Mutations in a minibinder against a Paenibacillus four helix bundle protein

The target is a four helix bundle protein from Paenibacillus: MAMKLSEIYDLTARPSHEEMRMVYDSIILPIVLAVVKHNQRELHKKARSLRSLFVRTADIIIARIEADLALSRRFILRQNIVINEKNKSCSTVNYLVTYRSYEESLAFSRDYLLLEINARIAAYMAVIFKND

The starting binder is: SSETRRTVRRYIRRLRRLLRRYNRARSRREKRRIRDQQLIVLPELVDFVIRQPGAREELRETKRFLQEFAAGATDTTVIFAVRVLIYVLKKLL

This is the structural model for those sequences.
Amino acid sequence: MAMKLSEIYDLTARPSHEEMRMVYDSIILPIVLAVVKHNQRELHKKARSLRSLFVRTADIIIARIEADLALSRRFILRQNIVINEKNKSCSTVNYLVTYRSYEESLAFSRDYLLLEINARIAAYMAVIFKND
Amino acid sequence: SSETRRTVRRYIRRLRRLLRRYNRARSRREKRRIRDQQLIVLPELVDFVIRQPGAREELRETKRFLQEFAAGATDTTVIFAVRVLIYVLKKLL
């Protein structure tokens, strides 16, 4: 069985939207998780009258983040996607993503990460409170 | 009452604008100023709601939380708490 080279390079040269989402998840979700755990620890110590509300909300978010992270990591391994952290400066983190014959450098500015962390936490909260 | 719901919606819109400004702010100093504005606006909303007929007891606990918590918490923890409380207060509408 022979595949055309143009089919490989034209249609599968770039990861799909879902594949790239899994790459982003595997990089960003560990950071989101650390932030939410930090928020939970502070609220556990300081939010006496509302401790249960905040800590339980954080527990649910943490569990969902961990599940999504596990899925992304399994997907990355099964697809033989290789992600290497390259340079890290005070303002930027660089990753090299290798997928089959495709290579892409991802540069995440501090501003992008902060925006994305906040957006991800907001999205997890929206799901939790909509199901209530 | 419809006037009460309109007032609560007005406060929630103001808080949501502050959250968007927080997300867009480029410096830690600006993010902190916006956080401080949240900690002014949110207690005002809670005070308004607890003064309405039939106010729920957990709303009085919310006011105590805001009075005790705001000092000393990191910015991201304050924003986390603000998001949770907006959802809780929105469900009262």

Every structure and binding outcome described here is a computed prediction, not a measurement.

Mutant 1. Compare the binder carrying L85→Y with the starting design: which is predicted to bind more tightly? Result: the starting design, by far, so it remains the running best. Binder L85, in helix 4, rests against target F54. With tyrosine there, no reliable binding arrangement emerges. The larger, hydroxyl-bearing ring may not fit this hydrophobic spot, but there are no new contacts to check that against.

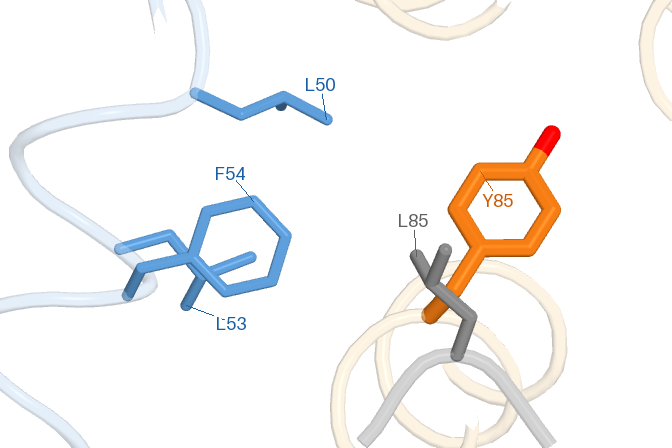
L85→Y near target L50, L53 and F54, with the old side chain gray, the new one orange and target residues blue. Dashes in these pictures mark polar contacts in a single prediction; some don't hold up in repeat predictions, and the text doesn't count them.

Mutant 2. Does A73→P improve the fit with the target? Result: no, predicted binding worsens. This binder loop residue only grazes target E42 and K46, as either alanine or proline, so the contacts do not explain the loss. Proline restricts the backbone and may strain the loop.

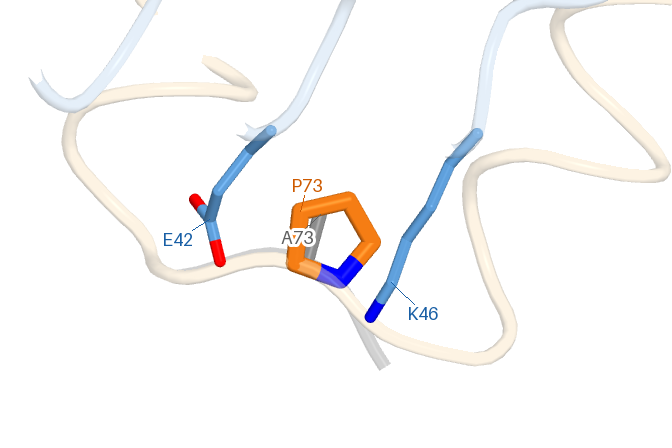
A73→P beside target E42 and K46.

Mutant 3. A basic question: what does R83→L do to predicted affinity? Result: it reduces it. Binder R83, in helix 4, lies against target A122 and M125, and leucine keeps both partners. A hydrophobic replacement might seem a natural match for them, but arginine's reach or charge perhaps contributes something these contacts do not reveal.

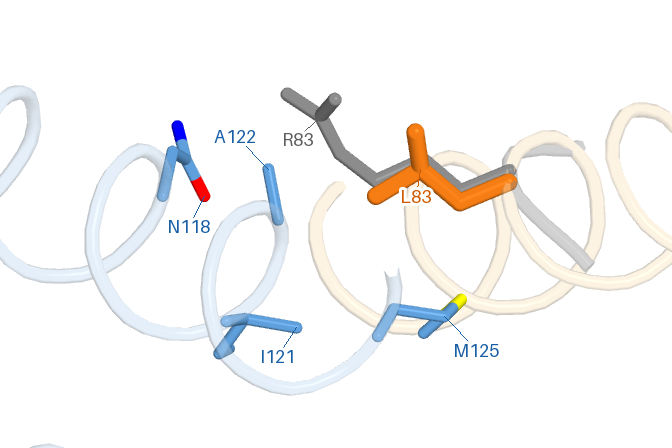
R83→L with target N118, I121, A122 and M125.

Mutant 4. Which is expected to hold the target more tightly, the Y87→H mutant or the running best? Result: the mutant, and Y87→H is carried forward. Histidine, in binder helix 4, meets target M125 and F129 just as tyrosine does, while binder N23 gains packing against target N118. The smaller ring may settle more comfortably on this nonpolar patch.

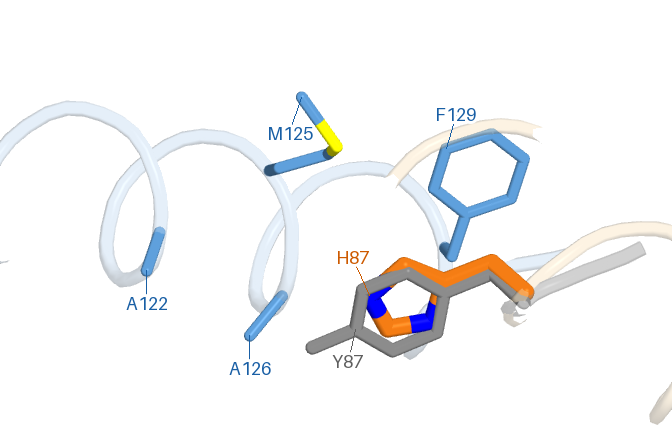
Y87→H with target A122, M125, A126 and F129.

Mutant 5. Does Y22→T make the interface more complementary? Result: no, modelled binding weakens. Binder Y22, in helix 1, just brushes target N118, whereas threonine makes no lasting contact. Binder F65 also loses its packing against target L50. Removing the large ring might disturb how the binder's helices sit together, with effects beyond the mutated site.

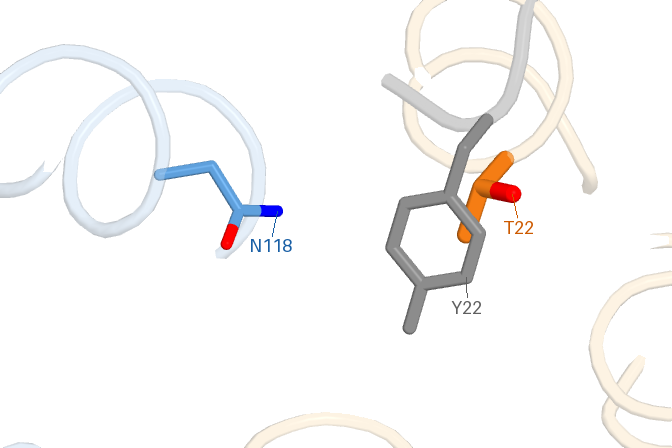
Y22→T near target N118.

Mutant 6. What does T74→A do to computed affinity? Result: it leaves it about the same, and the running best stands. Binder T74, in a loop, hydrogen bonds to target H38 and E42 and also packs against E42. Alanine has no hydroxyl and keeps only the backbone hydrogen bond to E42. The side-chain bonds seem to add little, perhaps because water serves those partners equally well.

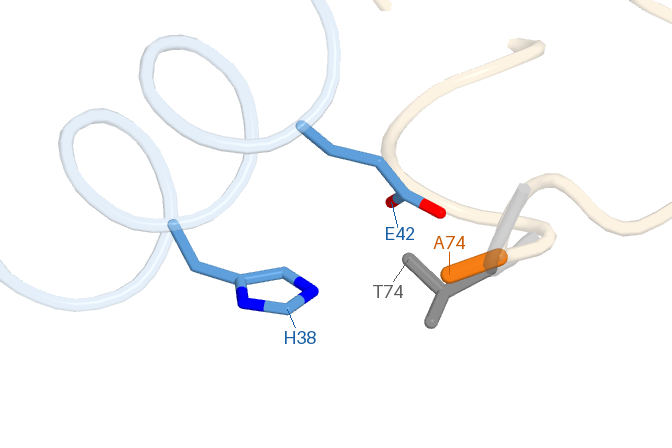
T74→A beside target H38 and E42.

Mutant 7. Set T76→H against the running best: which has the stronger predicted binding? Result: neither; they look equivalent, and threonine stays. Binder T76, at the start of helix 4, hydrogen bonds to target N39. Histidine also bonds to N39, adds a bond to target N118 and touches target V35. However, binder E61, T74 and R83 lose contacts with target S49, H38 and A122, respectively, so gains and losses may cancel.

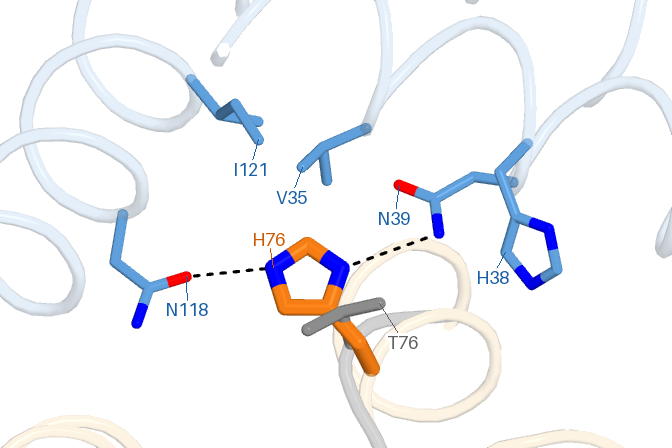
T76→H among target V35, H38, N39, N118 and I121.

Mutant 8. Does H87→Q improve complementarity with the target? Result: no, predicted binding is essentially unchanged, and histidine is retained. Binder H87 contacts target M125 and F129. Glutamine keeps only F129, while binder V84 picks up target T57. An aromatic ring is apparently not required at position 87.

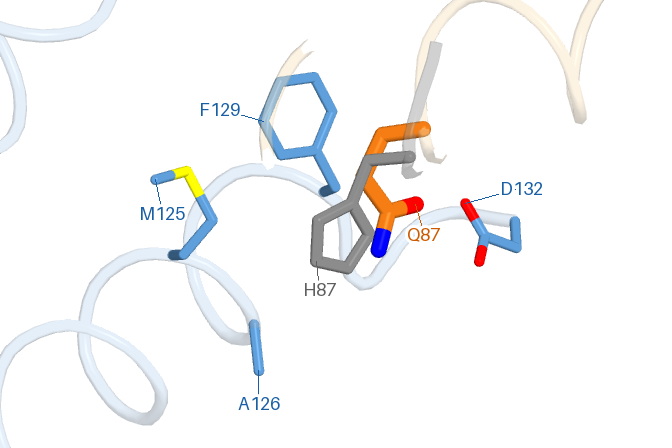
H87→Q with target M125, A126, F129 and D132.

Mutant 9. What happens to expected affinity with F69→N? Result: it falls. Binder F69, in helix 3, lies against target L43 and K46, whose carbon chains offer a good surface for a phenyl ring. Short, polar asparagine loses L43 and scarcely reaches K46, so the missing hydrophobic contact is the likely cost.

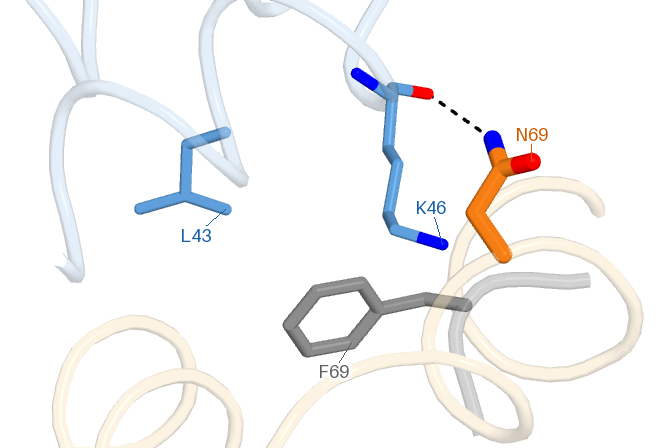
F69→N beside target L43 and K46.

Mutant 10. Compare L85→F with the running best: which is modelled to bind more tightly? Result: the running best. Phenylalanine still meets target F54, as leucine does, but binder N23 loses its packing against target N118. Since phenylalanine has no hydroxyl, tyrosine's earlier loss is probably not a matter of polarity alone. The size or shape of a ring seems to suit this site poorly.

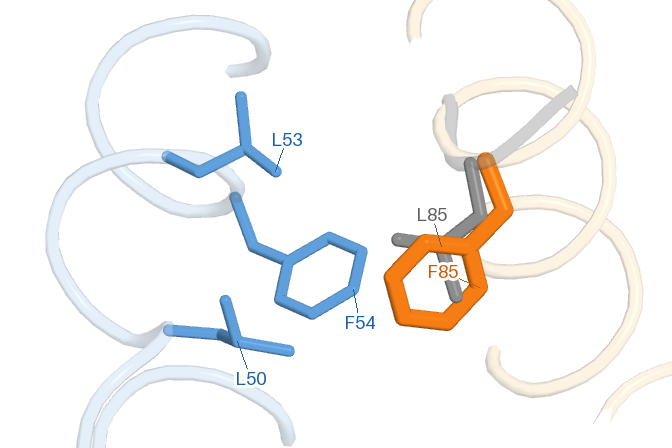
L85→F near target L50, L53 and F54.

Mutant 11. Does D75→N give a better match to the target? Result: yes, predicted binding improves, and the mutation joins Y87→H in the running best. Neither aspartate nor asparagine at this binder loop position keeps any contact with the target, so the contacts offer no explanation. Removing a negative charge while preserving size might favor the loop's shape or ease longer-range repulsion.

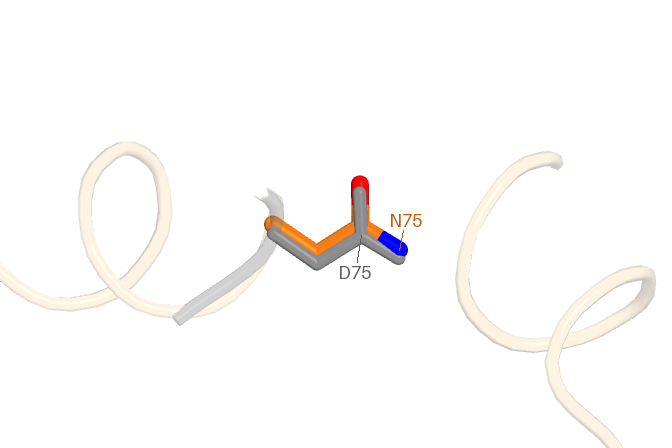
D75→N, with no target residue close enough to be drawn.

Mutant 12. How does L85→R affect predicted affinity? Result: it reduces it sharply. Arginine reaches target F54, as leucine does, but the binder shifts. Binder D47 gains a hydrogen bond to target S49, and binder K90 meets target D132. Meanwhile, binder N23 loses its hydrogen bond to target N118, binder R26 its salt bridge with target D111, and binder E61 its contact with target S49. A long, charged side chain is probably hard to accommodate here, and leucine outperforms tyrosine, phenylalanine and arginine alike.

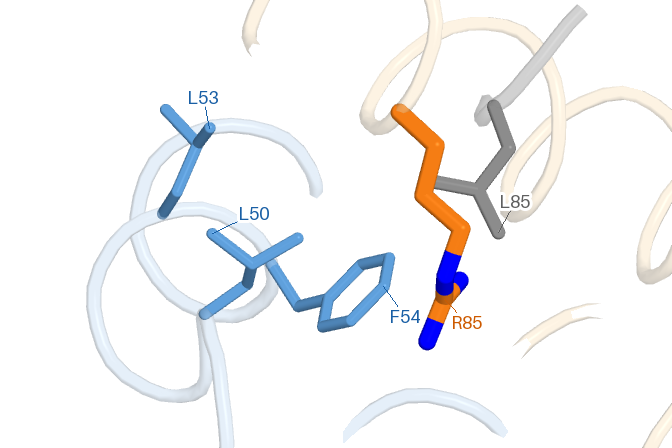
L85→R near target L50, L53 and F54.

Mutant 13. Between E68→R and the running best, which is predicted to bind more tightly? Result: neither, so glutamate stays. Either side chain, in binder helix 3, only skims target R48. A close approach between the positive charges of binder R28 and target R110 disappears, without evident benefit. Position 68 may be too peripheral for even a charge reversal to matter.

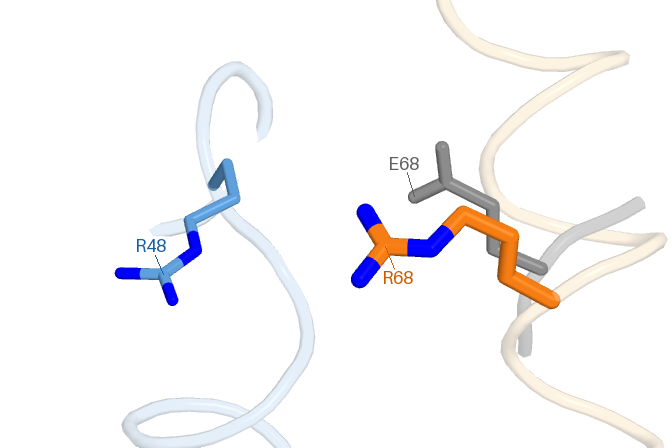
E68→R beside target R48.

Mutant 14. Does L19→Q improve the fit at the interface? Result: yes, predicted binding improves greatly, and the mutation is carried forward. Neither leucine nor glutamine at this site in binder helix 1 makes a sustained target contact, yet the binder changes its position on the target. In helix 2, binder R35 gains a salt bridge with target E42, and binder D36 settles against target K46, though it also nears the like charge of E42. The bonds from binder N23 and R26 to target N118 and D111 are lost, as is the unfavorable proximity of binder R28 to target R110. The effect appears indirect: a polar residue replacing leucine may alter the binder's own packing and favor presenting helix 2.

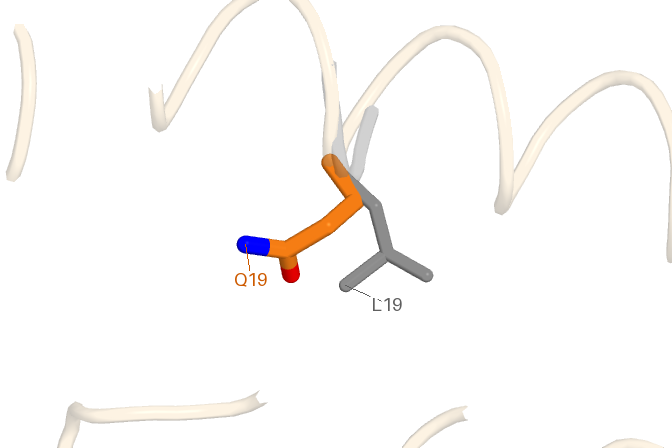
L19→Q with the old binder laid onto the new pose and no target residue close enough to be drawn.

Mutant 15. Another simple question: what does F80→I do to modelled affinity? Result: it lowers it. Binder F80, in helix 4, nestles among target N39, L43, A58, I61, I121 and M125. Isoleucine keeps only N39, I121 and M125. Binder T77 also loses its backbone hydrogen bond to target N39, and binder H87 parts from target M125 and A126. Hydrophobicity alone seems insufficient, as the shorter, branched side chain probably underfills the pocket.

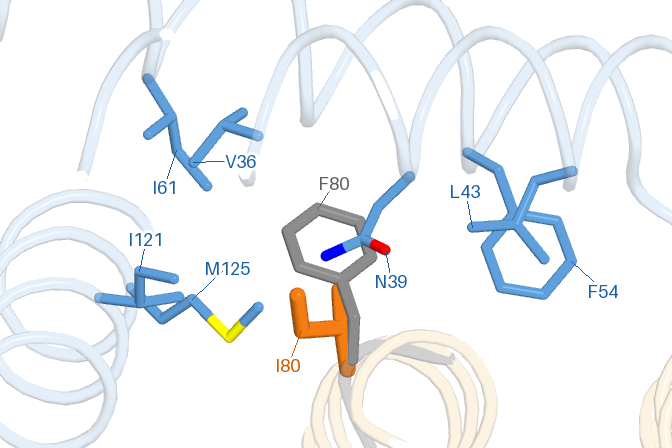
F80→I among target V36, N39, L43, F54, I61, I121 and M125.

Mutant 16. Compare E44→M with the running best: which has the higher computed affinity? Result: they look alike, and the mutation is not kept. Glutamate and methionine, in binder helix 2, both make only glancing contact with target S49. Binder K91 gains packing against target D132, to no clear effect. Methionine presumably finds little surface to bury here.

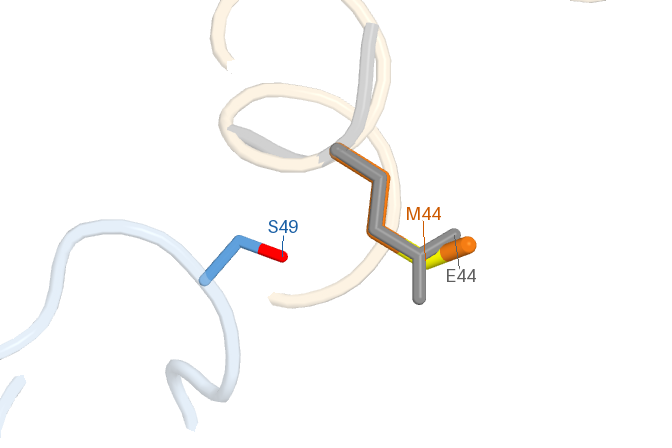
E44→M beside target S49.

Mutant 17. Does V46→Y make the two surfaces more complementary? Result: no, predicted binding becomes far worse. Binder V46, in helix 2, sits against target L50 in a compact hydrophobic pairing. The tyrosine mutant cannot be placed on the target with any certainty, so its contacts are unknown. Crowding by the much larger side chain is a plausible cause.

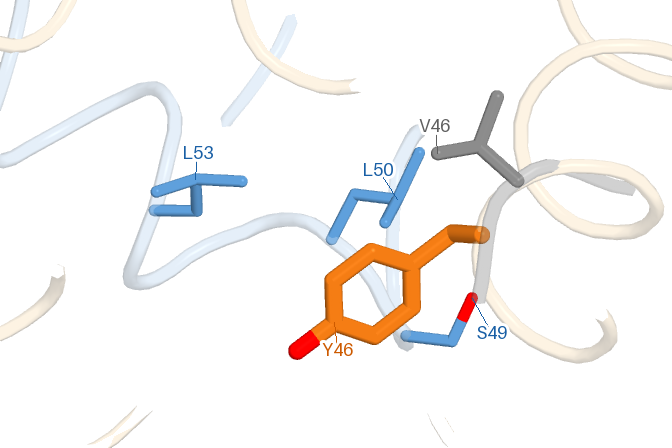
V46→Y near target S49, L50 and L53.

Mutant 18. What does H87→L do to expected affinity? Result: it leaves it much as it is, and histidine stays. Binder H87 now touches target M125, A126 and F129. Leucine keeps M125 and F129, while binder T76 gains a hydrogen bond to target N39. Glutamine and leucine each match histidine in their own comparisons, which suggests that being smaller than tyrosine matters more here than polarity.

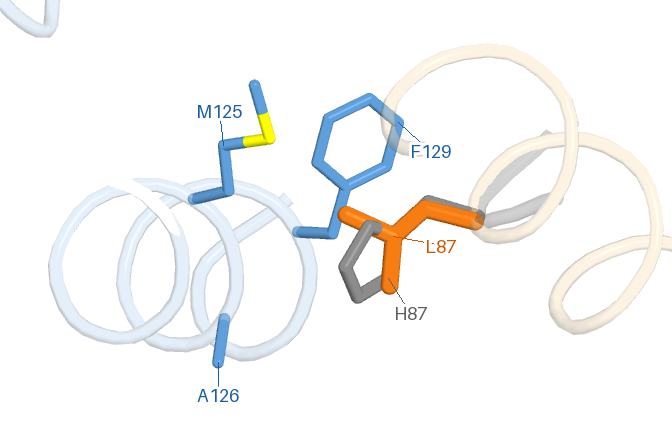
H87→L with target M125, A126 and F129.

Mutant 19. Which is predicted to bind more tightly, L39→E or the running best? Result: neither, and leucine is retained. Binder L39, in helix 2, leans on target K46. Glutamate keeps that contact and adds target L43, but brings its negative charge near target E42, which loses its salt bridge with binder R35. New hydrogen bonds from binder T76 to target N39, and from binder K91 to the backbone of target D132, may offset that cost.

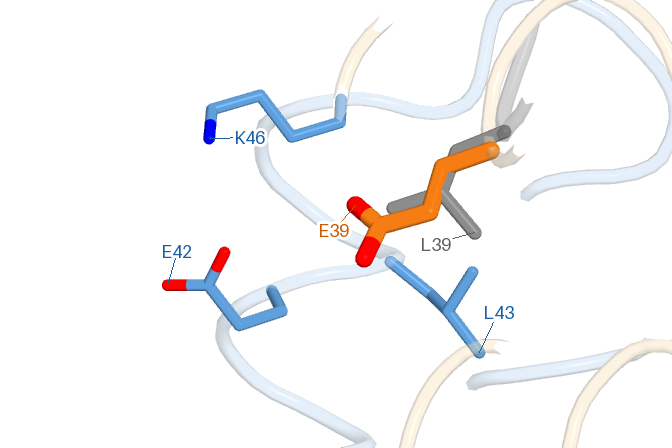
L39→E beside target E42, L43 and K46.

The best design overall is mutant 14, which carries L19→Q/D75→N/Y87→H and is predicted to bind far better than the start: SSETRRTVRRYIRRLRRLQRRYNRARSRREKRRIRDQQLIVLPELVDFVIRQPGAREELRETKRFLQEFAAGATNTTVIFAVRVLIHVLKKLL

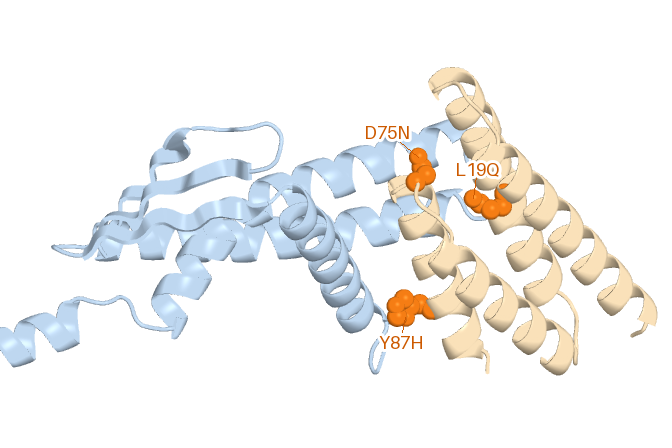
The whole final complex, with the target pale blue, the binder pale orange and the side chains that differ from the start as orange spheres.

What, then, does this target want from a binder? The predictions favor a closely fitted hydrophobic face on binder helix 4. They prefer phenylalanine to isoleucine at 80, in the pocket lined by target L43, A58, I61, I121 and M125, and they prefer leucine at 85, against target F54. Arginine does better than leucine at 83, and a medium-sized side chain suits 87. Binder A81, V84 and V88 extend the nonpolar face around target L53 and F54, while binder T77 hydrogen bonds to target N39 and binder K91 pairs with target D132, although no mutant tests these positions.

In the favored arrangement, binder helix 2 supplies the rest of the interface, a role helix 3 largely plays at the start. Compact V46 meets target L50, P43 lies against target L50 and F54, and R35 and D36 form salt bridges with target E42 and K46, respectively. Away from the interface, the predictions favor glutamine at binder position 19 and asparagine at 75.

They disfavor tyrosine, phenylalanine or arginine at binder position 85, and tyrosine at 46 or 87. In the earlier arrangement, they also disfavor proline at 73 and small polar replacements for the rings at 22 and 69. Extra hydrogen bonds or altered charges at the rim bring no predicted gain at binder positions 39, 44, 68 and 76.